# Designing a minibinder against a DUF2769 domain-containing protein

The target was a DUF2769 domain-containing protein from the Patescibacteria group.

Target sequence: MPRVTLDEKNLRHCRCPYCPVQDKSECTKKNAELKKDSDKLYCSTGKSSCTDLNEKERCICPTCLVWSEYDLSGLYYCTKGSADDNG

Starting binder sequence: SEKRIIRRGDIMAGYPPYPSEEVLKNHYRWARRVAKNVKPGDKKAIEKAEKLKDAVKYNIEHGKEDSKETRKALKLLYKMLEELIKRLKQ

Co-folded model of the target and the binder:
């Protein structure tokens, strides 16, 4: 079981859809338009399949309820992997 | 526009205010716990406090539509984190 559980509550609280990293990714926008399930909660599911994510954009994970509730300390889970590996 | 998506804090009064009251309470709790229990020189605590301070500063700068209460809580949290970082780096 991943440290951050993949459940409806955490998916609802996830702030990734509002993150500048996602906002500047055409891959992420296309995935969202196609309603693909793997466009958020990377702290649980791991690295995004998108390769155009730019770490120079601001990561907003510290402002996410999931981050604070699970006592996370990492940034950029979308490019570096889940909290299991990235804290 | 249909895009409306939109940067948080910058965009709409009706967009969820950010960070939420629960997030702020959790951050205060974390900061107080670290101040009480963590020794100076703890690199992981310093790194997390720096990340959190930077995020709080960003929210202050980009959350002009946030309530007065939220903005006040953010500014207090920012000052708390500055002081915590000073103590941790002693």
């Amino acid at each position: 079981m991943p440290r951050v559980t993949l459940d409806e509550k955490n998916l609802r609280h996830c702030r990734c859809p509002y993150c500048p990293v996602q906002d500047k990714s055409e891959c992420t926008k296309k995935n969202a338009e196609l309603k693909k399930d793997s466009d958020k909660l990377y702290c649980s599911t791991g690295k995004s399949s998108c390769t155009d994510l730019n770490e120079k954009e601001r990561c907003i994970c510290p402002t996410c309820l999931v981050w604070s509730e699970y006592d996370l300390s990492g940034l950029y889970y979308c490019t570096k992997g889940s909290a299991d590996d990235n804290g | 526009s249909e895009k409306r998506i939109i940067r948080r804090g910058d965009i709409m009064a009706g967009y969820p205010p950010y960070p939420s009251e629960e997030v702020l309470k959790n951050h205060y709790r974390w900061a107080r716990r670290v101040a009480k229990n963590v020794k100076p020189g703890d690199k992981k605590a310093i790194e997390k406090a720096e990340k959190l301070k930077d995020a709080v500063k960003y929210n202050i700068e980009h959350g002009k539509e946030d309530s007065k209460e939220t903005r006040k809580a953010l500014k207090l949290l920012y000052k708390m984190l500055e002081e915590l970082i000073k103590r941790l780096k002693q």

Every structure and binding effect described here was predicted by computation, not measured.

(1) The replacement R8K was predicted to be tolerated, scoring about level with the parent, the best design so far. In the binder's first helix, R8 had rested against target Y18. Lysine kept the charge but made no steady contact, suggesting that this packing contributed little. The starting design remained the parent.

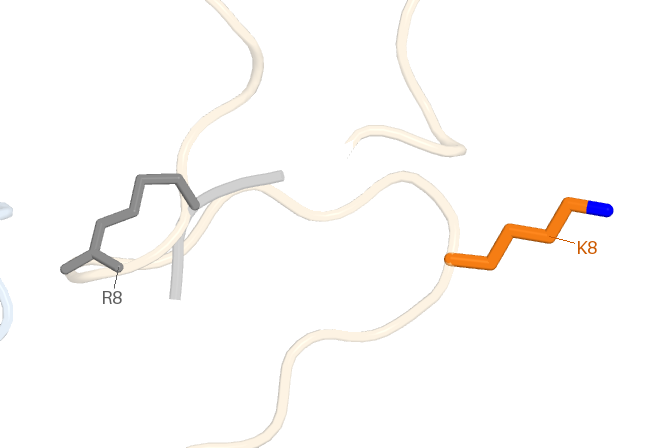
R8K, with the old binder laid onto the new pose and no target residue near enough to draw; close-ups show old side chains in gray, new ones in orange and target residues in blue. Only one of the repeated predictions is pictured each time, with dashes for its possible hydrogen bonds; the text goes by what most predictions agree on, which may be fewer bonds.

(2) E2L with K53R was predicted to diminish binding sharply and was dropped. Neither position, near the N-terminus and in helix 3 respectively, held a steady target contact before or after. Yet the binder shifted: its Y58 gained packing on target I60, while its N26 lost packing on target S68 and its D54 lost a salt bridge to target R58. The contacts did not reveal which replacement caused this.

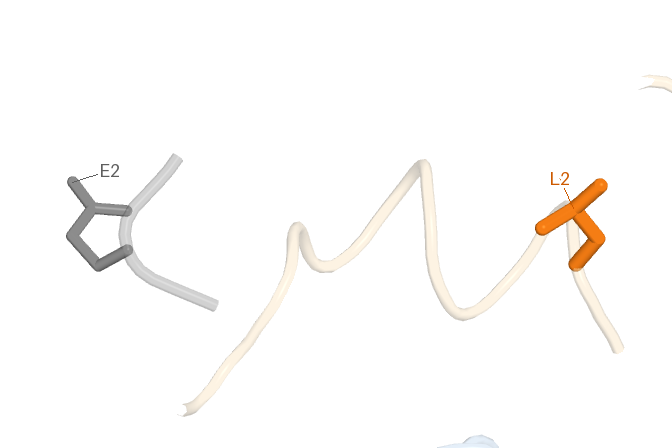
E2L, with the old binder laid onto the new pose and no target residue in range.

(3) Y18Q with E22W was far inferior by the score and was discarded. Binder Y18, in a loop, had packed against target T63, whereas glutamine only grazed target R15. In helix 2, tryptophan brushed target L65 as lightly as glutamate had. The pose moved, adding packing elsewhere but breaking the binder's D54 salt bridge. Losing the aromatic ring may have hurt, though the two replacements could not be separated.

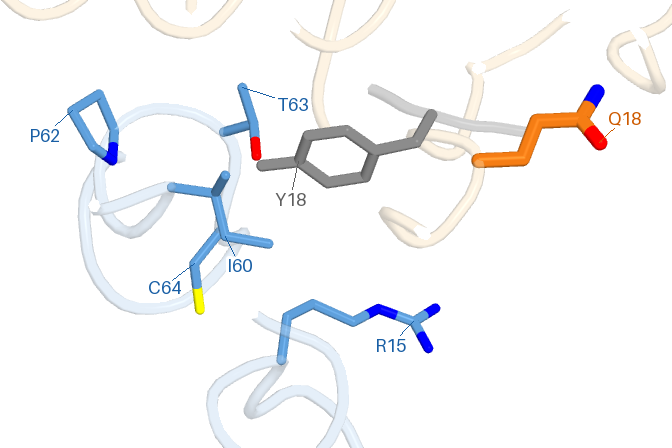
Y18Q beside target R15, I60, P62, T63 and C64.

(4) Y15I made the candidate less likely to bind, by the model, so the parent stayed. This binder loop tyrosine had packed on target Y18, and the shorter, branched isoleucine found no lasting contact. Binder L52 and Y58 gained packing, but that apparently did not make up for losing the contact between two aromatic residues.

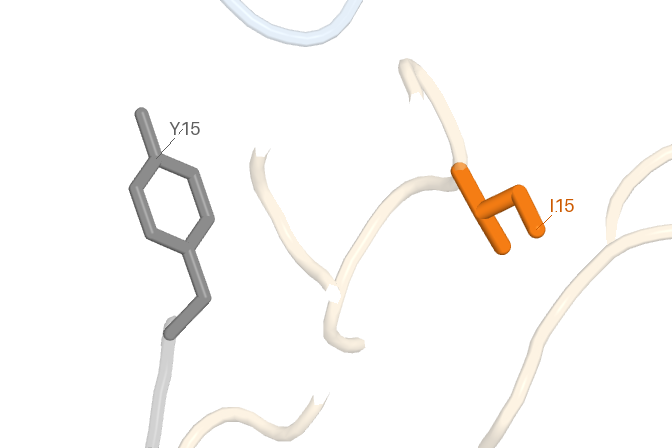
Y15I, with the old binder laid onto the new pose and no target residue nearby.

(5) R8L left predicted binding essentially unchanged and was not adopted. Leucine gave up the packing on target Y18, and the pose shifted. Together with the lysine candidate, this suggested that binder position 8 needed neither that contact nor a positive charge.

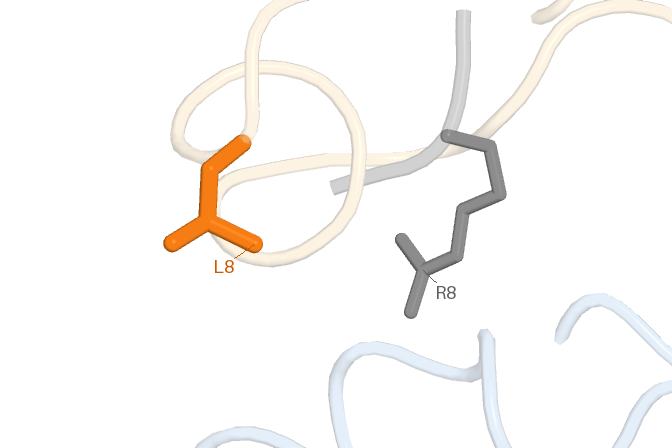
R8L, with the old binder laid onto the new pose and no target residue close enough to show.

(6) K3E with P16K was predicted to be damaging and was set aside. Binder position 3 had no steady contact with either charge. In the loop, P16 had only skimmed target R15, while K16 formed a backbone hydrogen bond to it. Removing proline may have loosened the loop, or the charge reversal may have cost something; the contacts did not settle it.

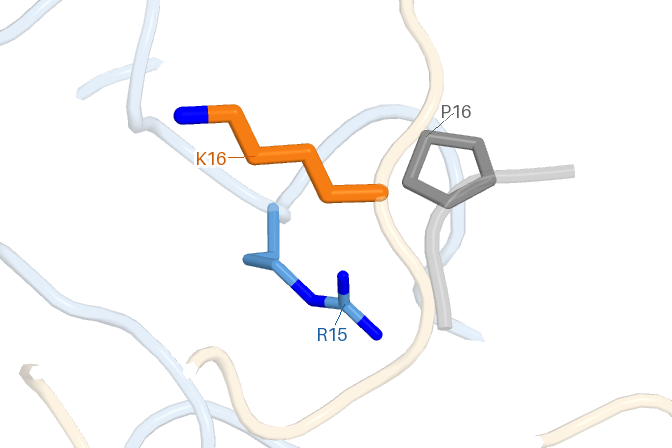
P16K beside target R15.

(7) Y58E was predicted to diminish binding, and the parent was retained. In helix 3, binder Y58 had packed on target R58. Glutamate still packed there and added a salt bridge, but binder D54 lost its own bridge to that arginine. One ion pair was thus traded for another, and a few new contacts elsewhere did not rescue the candidate. Tyrosine's flat ring may have suited the arginine better than a second acid did.

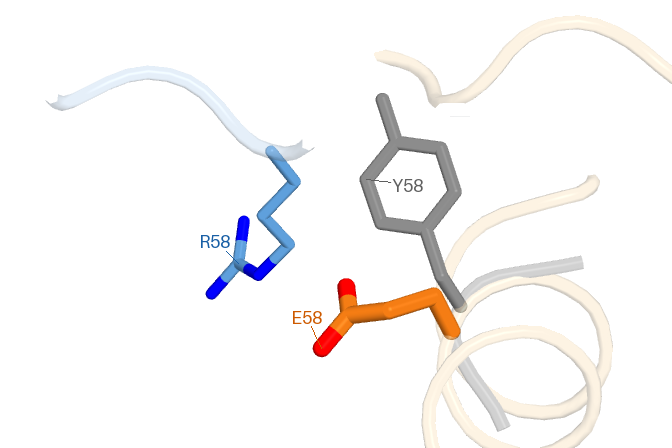
Y58E beside target R58.

(8) P19I was inferior by the score and was not kept. Both residues packed on target T63 from the binder's loop, but the pose shifted, bringing binder H27 against target S68 and binder Y58 against target I60. Since the local contact survived, proline's value may have lain in restraining the backbone just before helix 2.

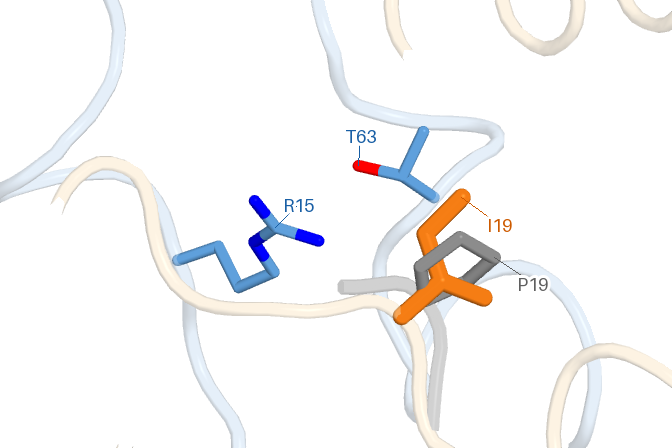
P19I beside target R15 and T63.

(9) With Y58L and N59T, the candidate was less likely to bind, by the model, and was rejected. Leucine still packed on target R58, and threonine, like asparagine, hardly reached target T63. The binder moved, its L52 meeting target W67 and its D54 salt bridge breaking. This again fitted a preference for a ring at binder position 58, although N59T could have contributed.

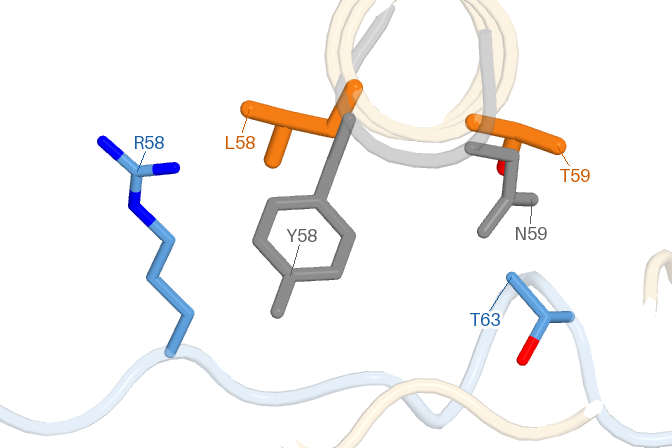
Y58L and N59T beside target R58 and T63.

(10) K51R was predicted to boost binding, and this candidate became the parent. From helix 3, arginine preserved both of lysine's contacts: a hydrogen bond to the backbone of target S73 and packing on target L75. Nearby, binder K48 gained packing on target L72. Arginine's broad guanidinium group, with its several hydrogen-bond donors, may have seated the helix better against this target loop.

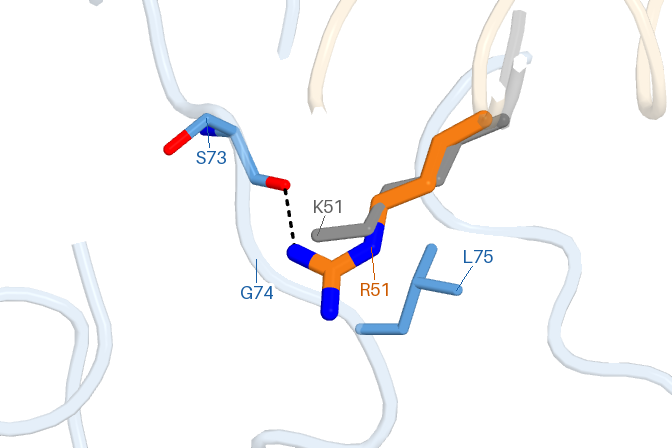
K51R beside target S73, G74 and L75.

(11) D10A with P17G was predicted to be tolerated, with no clear gain, so the K51R parent stood. Binder position 10, in helix 1, had no steady contact in either form. Binder P17 had packed on target I60, while glycine only skimmed I60 and T63. That loop contact appeared dispensable, at least in this pairing.

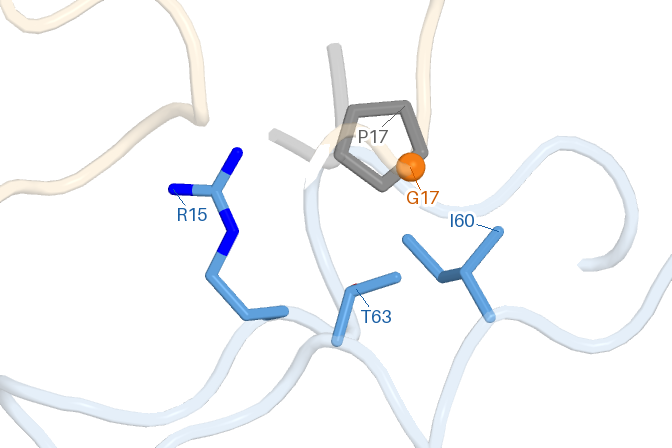
P17G beside target R15, I60 and T63.

(12) G9L with Y18E was predicted to be severely damaging and was abandoned. In this parent, binder G9 in helix 1 had no steady contact, and binder Y18 only brushed target R15. The candidate could not be placed reliably on the target, so its contacts were unknown. Added bulk at position 9 or loss of the ring at 18 might have disturbed the binder's own shape.

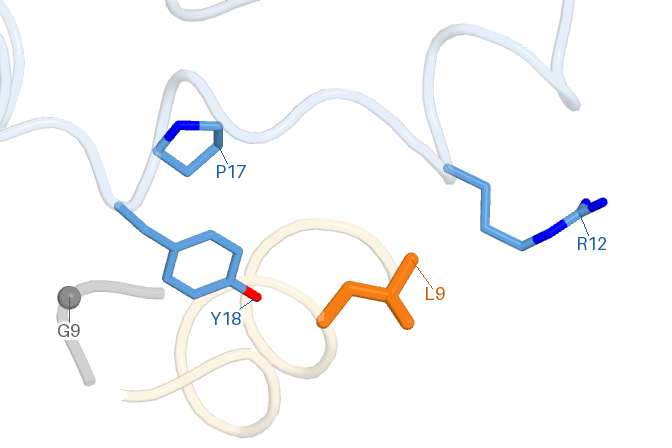
G9L, with the variant laid onto the earlier design's pose, beside target R12, P17 and Y18.

(13) N26Q with D54I was far less likely to bind, by the model, and was dropped. In helix 2, binder N26 had packed on and hydrogen-bonded to target S68; in helix 3, binder D54 had paired with target R58. No trustworthy pose emerged. Glutamine may have been too long for the serine, and isoleucine could not form a salt bridge, but neither effect was isolated.

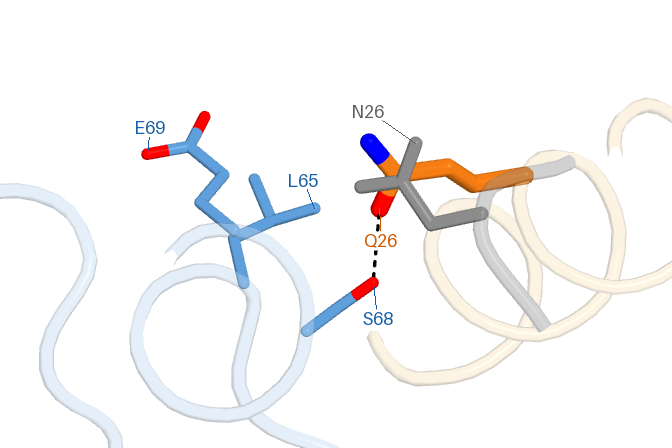
N26Q beside target L65, S68 and E69.

(14) H27Y was predicted to diminish binding greatly, leaving the parent in place. In helix 2, histidine had hydrogen-bonded to the backbone of target P62 and packed on target W67. Tyrosine kept a hydrogen bond to that backbone but lost the W67 packing, and binder V23 came away from target T63. The longer side chain probably could not satisfy both partners at once.

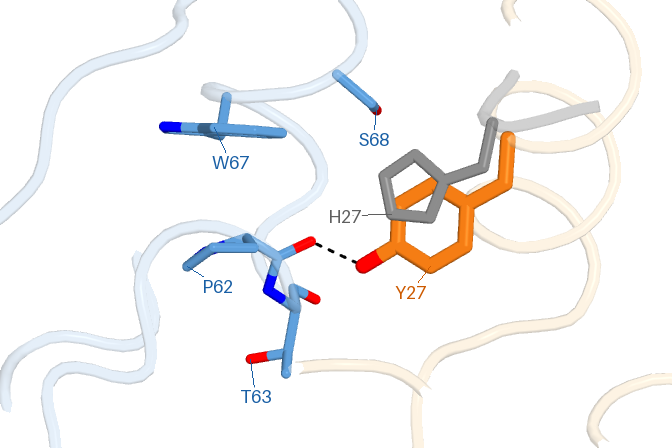
H27Y beside target P62, T63, W67 and S68.

(15) K44R with L52I was superior by the score and became the new parent. Both replacements lay in helix 3. K44 had made no steady contact, whereas R44 hydrogen-bonded to target S73. L52 had only grazed target P62 and W67, whereas I52 packed on W67. Arginine's reach and isoleucine's branched shape could each have helped. The gain came despite the loss of two salt bridges, from binder R33 to target D71 and from binder D54 to target R58.

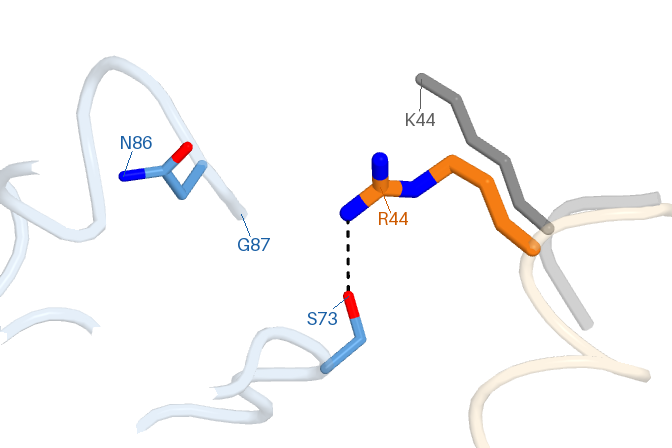
K44R beside target S73, N86 and G87.

(16) I6Y with R7K made little difference to predicted binding and was not carried forward. Neither of these binder loop positions had held a steady contact. Afterwards the pose shifted, but Y6 merely brushed target R15 and K7 still had no lasting partner, suggesting that this segment was peripheral.

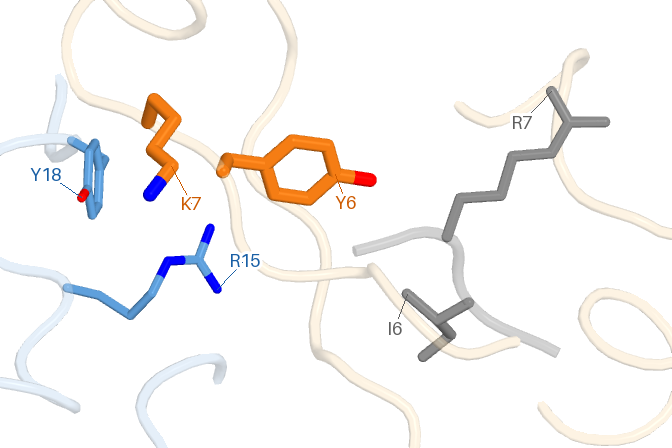
I6Y and R7K, with the old binder laid onto the new pose, beside target R15 and Y18.

(17) M12H was predicted to be tolerated, about matching the parent, which stayed. Neither methionine nor histidine at this helix 1 position engaged the target steadily, consistent with the neutral result.

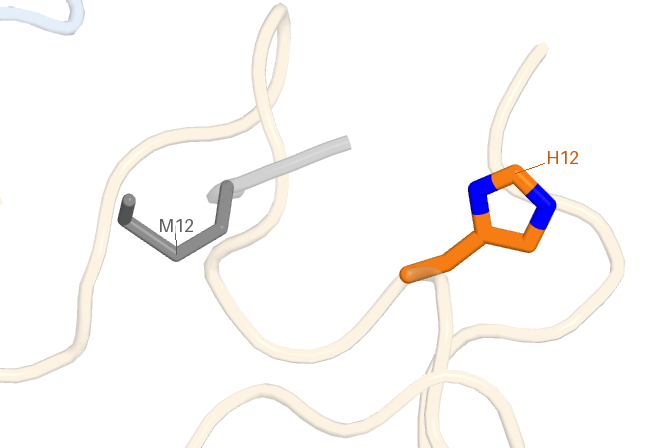
M12H, with the old binder laid onto the new pose and no target residue within range.

The best design overall was candidate 15, carrying K44R, K51R and L52I. It was predicted to bind better than the starting design, with a confidently modelled interface.

Final binder sequence: SEKRIIRRGDIMAGYPPYPSEEVLKNHYRWARRVAKNVKPGDKRAIEKAERIKDAVKYNIEHGKEDSKETRKALKLLYKMLEELIKRLKQ

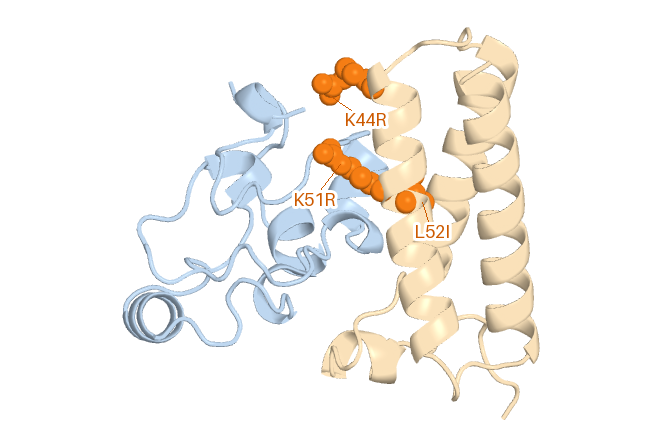
The final complex, with the target in pale blue, the binder in pale orange and the side chains that differ from the start as orange spheres.

The predictions favored long, basic side chains on helix 3 facing the target loop from D71 to L75. Binder R44 and R51 hydrogen-bonded to target S73, while binder K48 paired with target D71, bonded to the backbone of target L72 and packed on target W67. Compact hydrophobic residues completed this face: binder I52 on target W67 and binder A55 on target P62. Binder position 58 did best with tyrosine against target R58, whereas the D54 salt bridge was absent from the best design.

On helix 2, the predictions favored histidine at binder position 27, able to reach both the target's P62 backbone and its W67. Around it, binder V23 supplied nonpolar packing on target T63 and L65, while binder N26 and W30 hydrogen-bonded to target S68 and D71, respectively. In the preceding binder loop, Y15 and P19 both outperformed isoleucine.

The changes to avoid, by the model, were tyrosine at binder position 27, glutamate at 58 and isoleucine at 15 or 19. Replacing binder Y18, N26 or D54 also looked risky, though the evidence came only from paired replacements. Binder positions 6, 7, 8, 10, 12 and 17 tolerated the changes tried but offered no predicted gain.